# Nanobody design against histone H1 from Agaricomycetidae

Target, histone H1 (possibly a single domain): MTAPKKNSATTSKAKTTSGKSHAASHPSWIDMIKECIASHPDDARTGVSRPAIKKFVESKYKIDVNASTNSQLNRAITSGSEKKIFVLPKGPSGKVKLAPKVSHDAAKEVSR

Starting nanobody, numbered sequentially along the chain: QVQLVESGGGLVQPGGSLRLSCAASGFTYSLLSMGWYRQAPGKQRELVARFNNIGDTKYADSVKGRFTISGDNAKNTVYLQMNSLKPEDTAVYYCNAVFWVGSPDRDYEEYWGQGTQVTVSS

This is the structural model for those sequences.
Amino acid sequence: MTAPKKNSATTSKAKTTSGKSHAASHPSWIDMIKECIASHPDDARTGVSRPAIKKFVESKYKIDVNASTNSQLNRAITSGSEKKIFVLPKGPSGKVKLAPKVSHDAAKEVSR
Amino acid sequence: QVQLVESGGGLVQPGGSLRLSCAASGFTYSLLSMGWYRQAPGKQRELVARFNNIGDTKYADSVKGRFTISGDNAKNTVYLQMNSLKPEDTAVYYCNAVFWVGSPDRDYEEYWGQGTQVTVSS
């Protein structure tokens, strides 16, 4: 009862006029990580480190490295690994590489 | 069609210098990285030096301090300054470029030049 979570009911009115100025200025985190890995092709077999990914997004996309963006990066690595987009060959805290292509275009590359 | 145009190879004496150039053209995607690889007869192709679109560089240990990669991302050109050349640097040098595609079927594309011969011999 003393948990009145509507102390913020009036905050939305104070900022209604400025809320539409910025759409996302960068691709998804999964796509940025893919791009970073592709920009380091000689690390593709072993993967790229999280510091290298942070440097890449900061340099190319001007994303500040802070606690919020670190959380977004880690969620994207986890989500990408669950979707089989990324592989972490040395475990969850290790380097990130692109998953091997599993081709279903068998007509071009594969014999049965 | 993407073209990688290499130049600057040739014959040079030990201790000499050469400067390789590679320009990429004919593409509609963003350039991510360019670099140089080399292959000596009977050996595997190996990285020499690579430069990406945010200024990261990587060198083979055997060339550090002697070779310098540089590039102009706006002109999609990479250069390799090769100093203090040794007979073991003799190889075909290949330009490589990686482009970001970002399509559902393909994240990136990689292209190779035709190669330019570098021969270091007395």

All structures and binding effects here are computed predictions, not experimental findings.

Trial 1. The takeaway for Asp56→Pro with Asp107→Tyr is that predicted binding deteriorates sharply. In the parent sequence, Asp56 in CDR2 hydrogen-bonds to target His40 and forms a salt bridge with target Lys55, while Asp107 in CDR3 pairs with target Lys34. Neither replacement is charged, and proline also constrains the backbone. The variant has no reliable placement on the target, and either mutation could be responsible.

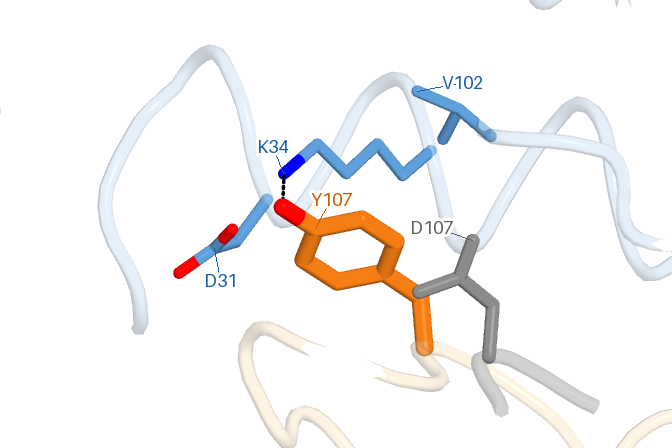
Asp107→Tyr near target Asp31, Lys34 and Val102, with the old side chain gray, the new one orange and target residues blue. Dashes in these pictures mark polar contacts in a single prediction; the discussion ignores those that don't recur across predictions.

Trial 2. Asp56→Glu with Asp107→Ser looks about neutral for predicted binding. Glu56 keeps both polar links and also packs against target Lys55, whereas Ser107 only grazes target Lys34. The binder's Asn53 gains hydrogen bonds as its Asn52 loses them. The salt bridge at 107 seems dispensable in this combination, and the parent sequence stays.

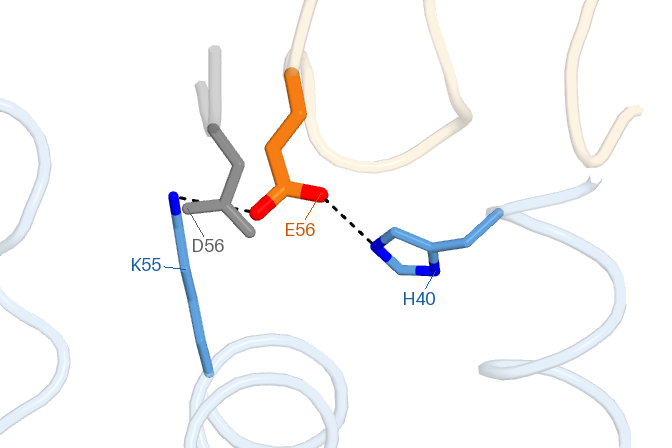
Asp56→Glu with target His40 and Lys55.

Trial 3. Leu32→His, Arg50→Val, Lys58→Asp and Tyr108→Met, compared with the parent sequence, produce looser predicted binding. The old side chains meet the target's Glu35 to Asp43 stretch and Leu98. The new ones lie on another surface, at target Asn66, Ala67, Ser71, Gln72 and Arg75. Putting an acid where Lys58 faced target Asp42 and Asp43 may help displace the binder, but no mutation is isolated.

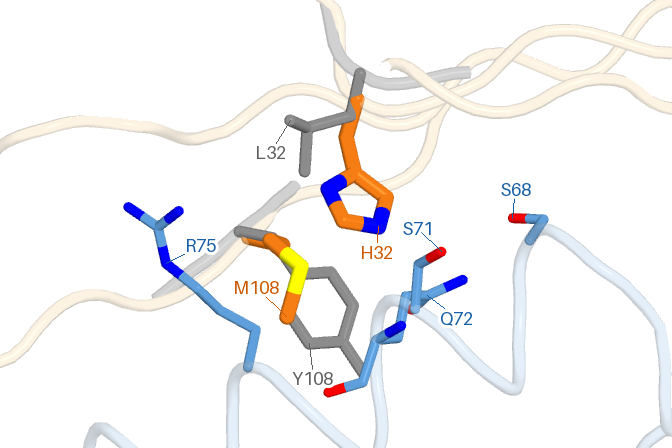
Leu32→His and Tyr108→Met near target Ser68, Ser71, Gln72 and Arg75, with the old binder overlaid on the new pose.

Trial 4. The complex bearing Glu110→Met is likely tighter than with the parent sequence. Glu110 in CDR3 has no stable contact, and Met110 just brushes target Pro41. The pose shifts, and binder Asn52 gains a hydrogen bond to target Ser39. So light a touch explains little, though removing a negative charge near the target's acidic loop may help. This variant becomes the parent sequence.

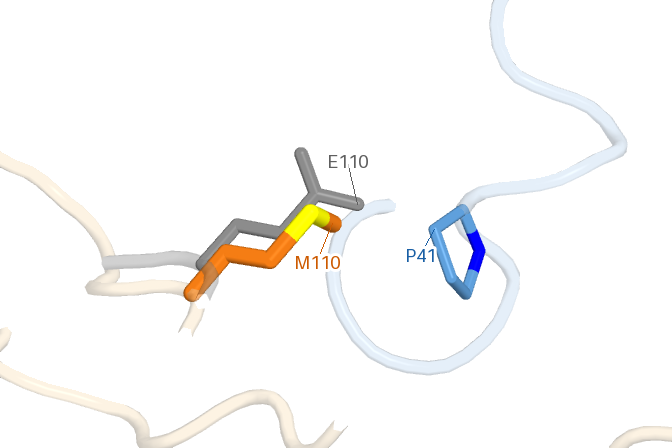
Glu110→Met with target Pro41.

Trial 5. With Lys58→Arg and Asp107→Thr, predicted engagement of the target intensifies. Arg58 preserves the salt bridge to target Asp43 but gives up packing on Asp42. Thr107 trades its predecessor's salt bridge for packing against target Lys34 and Leu98. In the shifted pose, binder Tyr108, Tyr111 and Trp112 pick up target Leu98, Val110 and Glu109, respectively. This wider packing may explain the gain, and both mutations are carried forward.

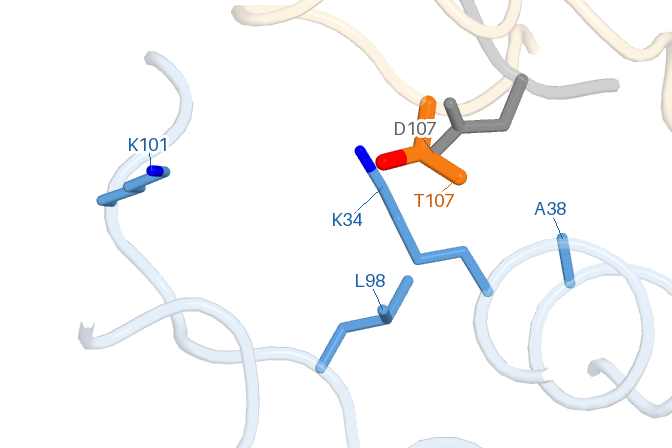
Asp107→Thr with target Lys34, Ala38, Leu98 and Lys101.

Trial 6. For Asn53→Val with Asp56→Glu, predicted binding roughly holds steady. Position 53 in CDR2 exchanges a hydrogen bond to target Glu35 for nonpolar contact with target Phe56, and Glu56 again holds target His40 and Lys55. The binder shifts, its Arg106 gaining a salt bridge to target Asp31 while its Asn52 loses hydrogen bonds to Ser39 and His40. Gains and losses appear to cancel, and the parent sequence stays.

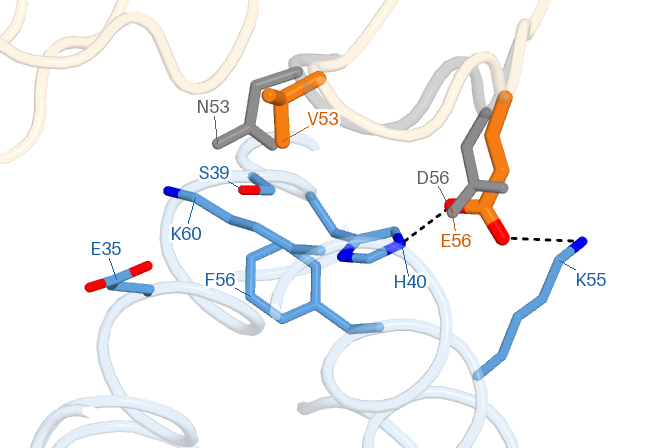
Asn53→Val and Asp56→Glu with target Glu35, Ser39, His40, Lys55, Phe56 and Lys60.

Trial 7. The set Asn53→Val, Asp56→Glu, Asp105→Asn and Tyr111→His is a predicted winner for binding. Val53 and Glu56 make the same contacts as in trial 6, so the difference points to the CDR3 pair, alone or in concert with them. Yet Asn105 only skims target Ser103 and His104, where Asp105 skimmed Val102, and His111 loses the tyrosine's contact with target Val110. The contacts do not explain the improvement. All four mutations enter the parent sequence.

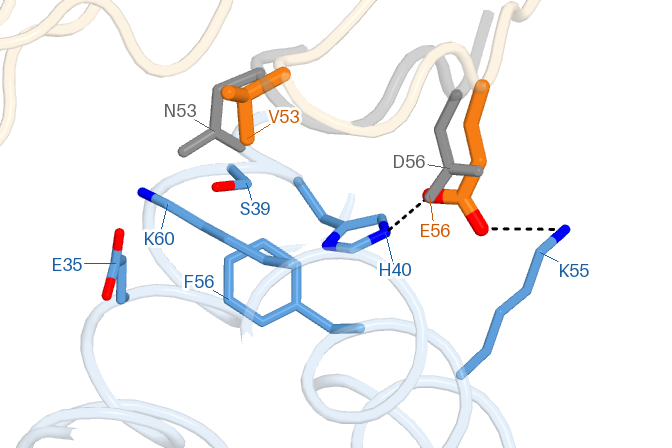
Asn53→Val and Asp56→Glu among target Glu35, Ser39, His40, Lys55, Phe56 and Lys60.

Trial 8. Tyr108→Ser produces about the same predicted binding as the parent sequence. The tyrosine rests on target Ala38 and Leu98, whereas serine, in a shifted pose, scarcely reaches Ala38. The ring therefore seems unnecessary while the rest of the interface is intact. The mutation is not adopted.

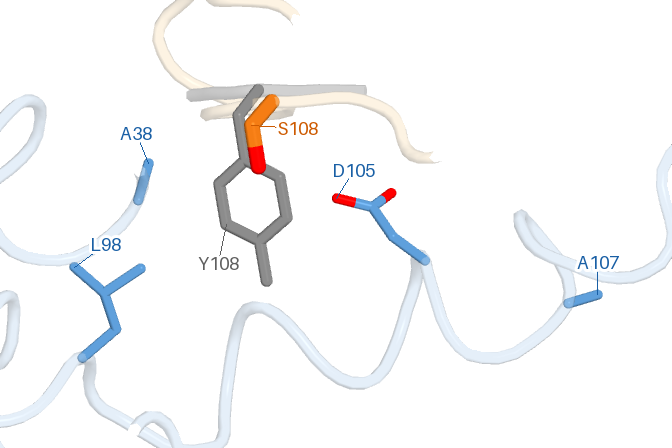
Tyr108→Ser with target Ala38, Leu98, Asp105 and Ala107.

Trial 9. The complex bearing Leu32→Ile, Ser33→Val, Arg58→Thr and Tyr108→Trp is likely far looser than with the parent sequence. In CDR1, Ile32 swaps target Glu35 for Ser39, and Val33 packs more fully on target Ser39 and Pro41. Trp108 adds target Lys34. However, Thr58 loses the salt bridge to target Asp43, and framework residues Tyr37 and Leu47 release target Asp42 as the binder shifts. The extra packing apparently cannot make up for a weaker hold on this acidic loop.

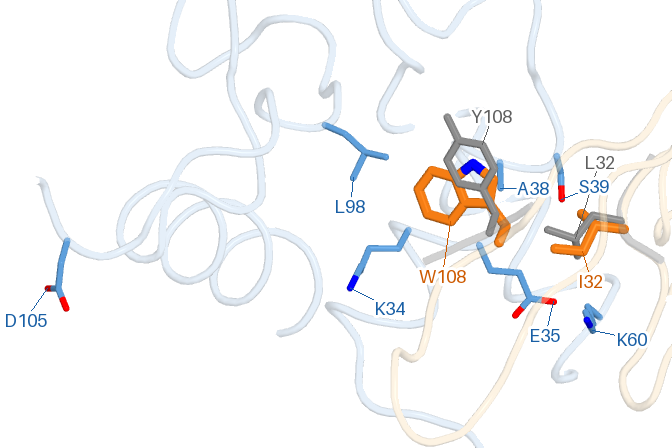
Tyr108→Trp and Leu32→Ile with target Lys34, Glu35, Ala38, Ser39, Lys60, Leu98 and Asp105.

Trial 10. With Glu56→Thr and Tyr108→Met, predicted engagement wanes greatly. Short, neutral Thr56 loses the hydrogen bond to target His40 and the salt bridge to target Lys55. Met108 keeps target Ala38 but not Leu98, and binder Thr107 slips off target Lys34. Since position 108 tolerates serine, the lost acid is the likelier cause, though it is not tested alone.

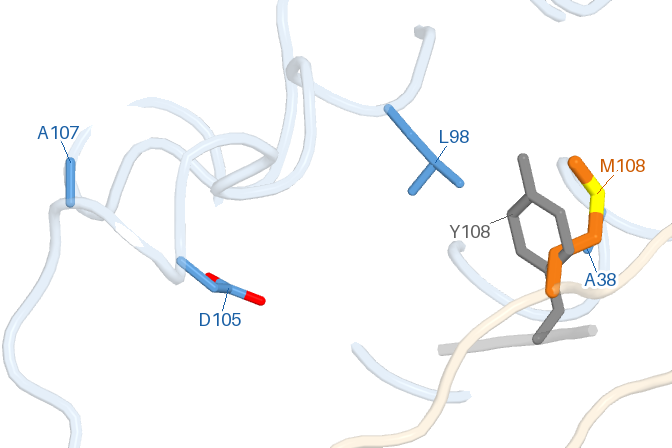
Tyr108→Met with target Ala38, Leu98, Asp105 and Ala107.

Trial 11. The takeaway for Arg50→Lys with Tyr108→Ser is a steep fall in predicted binding. In the parent sequence, Arg50 in CDR2 packs on target Pro41 and pairs with target Asp42, while Tyr108 covers target Ala38 and Leu98. No dependable pose emerges for the variant. Ser108 alone is neutral, which implicates Lys50 or the combination.

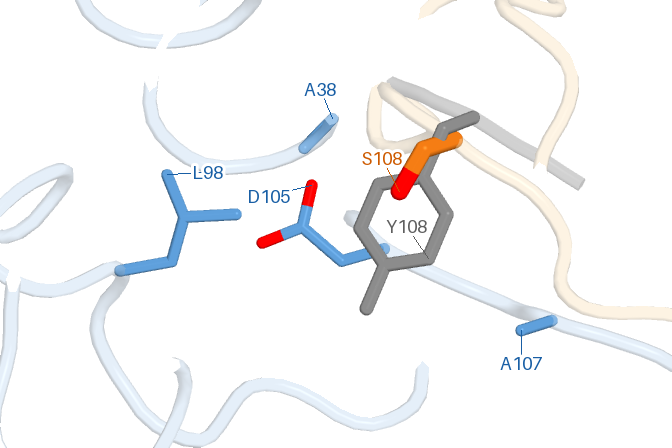
Tyr108→Ser near target Ala38, Leu98, Asp105 and Ala107, with the variant overlaid on the earlier pose.

Trial 12. Arg58→Trp with Thr107→Ile is a predicted loser for binding. Trp58 leans on target His40 but cannot form the salt bridge to Asp43. Ile107 extends its packing from target Lys34 to Leu98 and Val102, while binder Tyr108 loses Leu98. As in trial 9, added nonpolar contact seems not to repay the missing charge at 58.

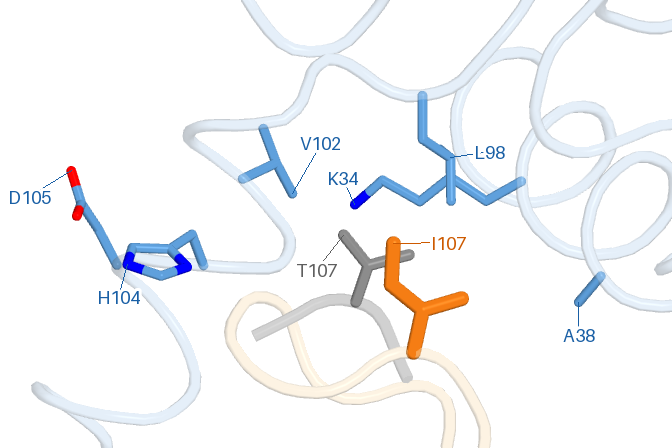
Thr107→Ile with target Lys34, Ala38, Leu98, Val102, His104 and Asp105.

Trial 13. Ile54→Arg produces much looser predicted binding than the parent sequence. Ile54 in CDR2 nestles against Lys55, Phe56, Ser59 and Lys60 on a target helix, and with arginine the binder finds no convincing position. A long, positive side chain probably suits neither the phenylalanine ring nor the flanking lysines.

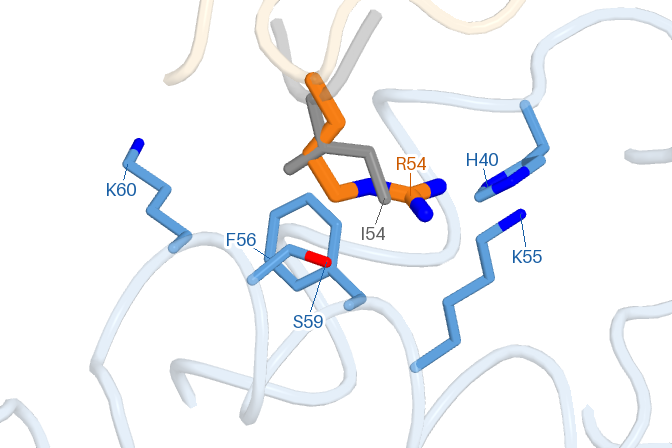
Ile54→Arg near target His40, Lys55, Phe56, Ser59 and Lys60, with the variant overlaid on the earlier pose.

Trial 14. The complex bearing Leu32→Phe and Arg58→Tyr is likely much looser than with the parent sequence. Leu32 sits against target Glu35 and Ala38, where a ring may be too bulky, and tyrosine lacks the charge that pairs Arg58 with target Asp43. The variant's placement is too uncertain to distinguish these explanations.

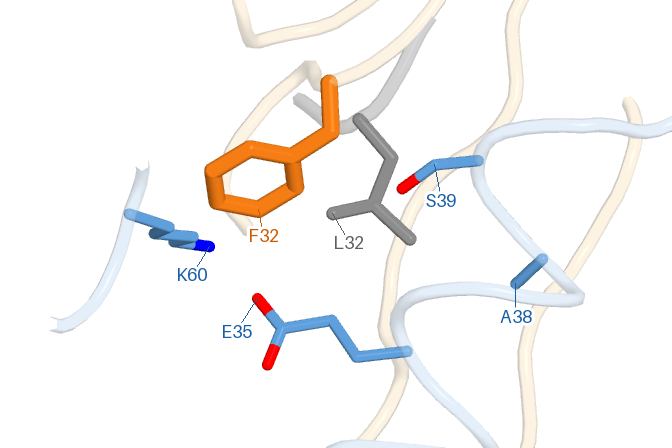
Leu32→Phe near target Glu35, Ala38, Ser39 and Lys60, with the variant overlaid on the earlier pose.

Trial 15. With Arg50→Lys alone, predicted engagement wanes. Lysine retains the packing on target Pro41 and the salt bridge to Asp42, so lost contacts do not account for the decline. Arginine's broad, flat guanidinium group may simply fit better. The drop is smaller than in trial 11, suggesting that Tyr108 matters more once position 50 is weakened.

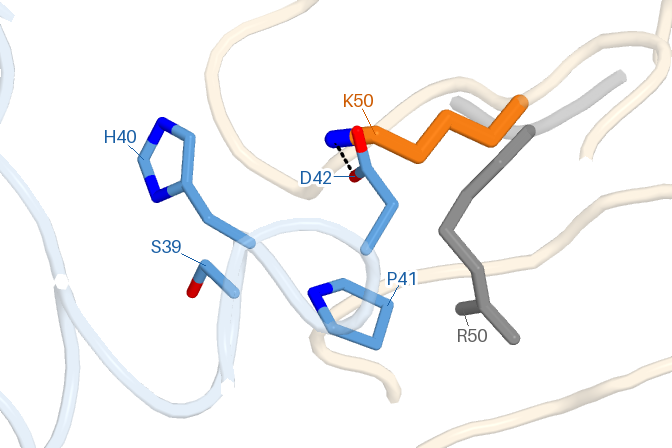
Arg50→Lys with target Ser39, His40, Pro41 and Asp42.

Trial 16. For Arg58→Tyr with Pro104→Gly, predicted binding deteriorates severely. Tyr58 makes no lasting contact in place of the salt bridge to target Asp43, and the pose shifts. Position 104 has no stable contact before or after, though glycine could make CDR3 more flexible. The result fits the other losses of positive charge at 58, without isolating that change.

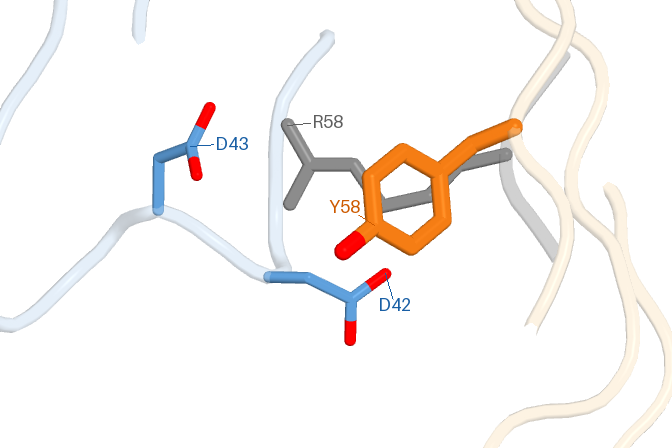
Arg58→Tyr with target Asp42 and Asp43.

The best design overall comes from trial 7 and carries Asn53→Val, Asp56→Glu, Lys58→Arg, Asp105→Asn, Asp107→Thr, Glu110→Met and Tyr111→His. It is predicted to bind far better than the starting nanobody, with a confidently modelled interface.

Final sequence: QVQLVESGGGLVQPGGSLRLSCAASGFTYSLLSMGWYRQAPGKQRELVARFNVIGETRYADSVKGRFTISGDNAKNTVYLQMNSLKPEDTAVYYCNAVFWVGSPNRTYEMHWGQGTQVTVSS

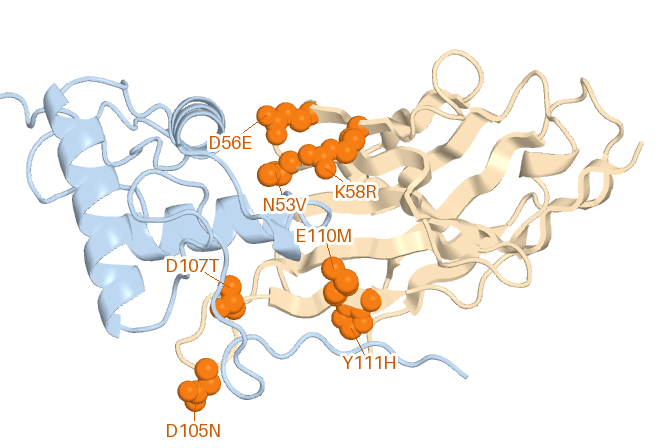
The final complex, with the target pale blue, the binder pale orange and side chains that differ from the start as orange spheres.

The predictions favor a binder that grips the target's His40 to Asp43 loop with complementary charges. Binder position 50 prefers arginine to lysine for Pro41 and Asp42, supported by framework Tyr37 and Leu47. Position 58 favors a positive side chain facing target Asp43, and position 56 favors Asp or Glu for target His40 and Lys55. Every variant lacking the charge at 56 or 58 fares worse, although each also carries other mutations.

Around this loop, the models favor nonpolar packing: binder Ile54 and Val53 at target Phe56, and binder Leu32, Val98 and Trp100 along target Lys34 to Pro41. CDR3 is more forgiving, accepting threonine at 107 and, on its own, serine at 108, and each improvement includes removing one of its acids. The changes to avoid are arginine at 54, lysine at 50, and giving up the charges at 56 or 58 for extra packing.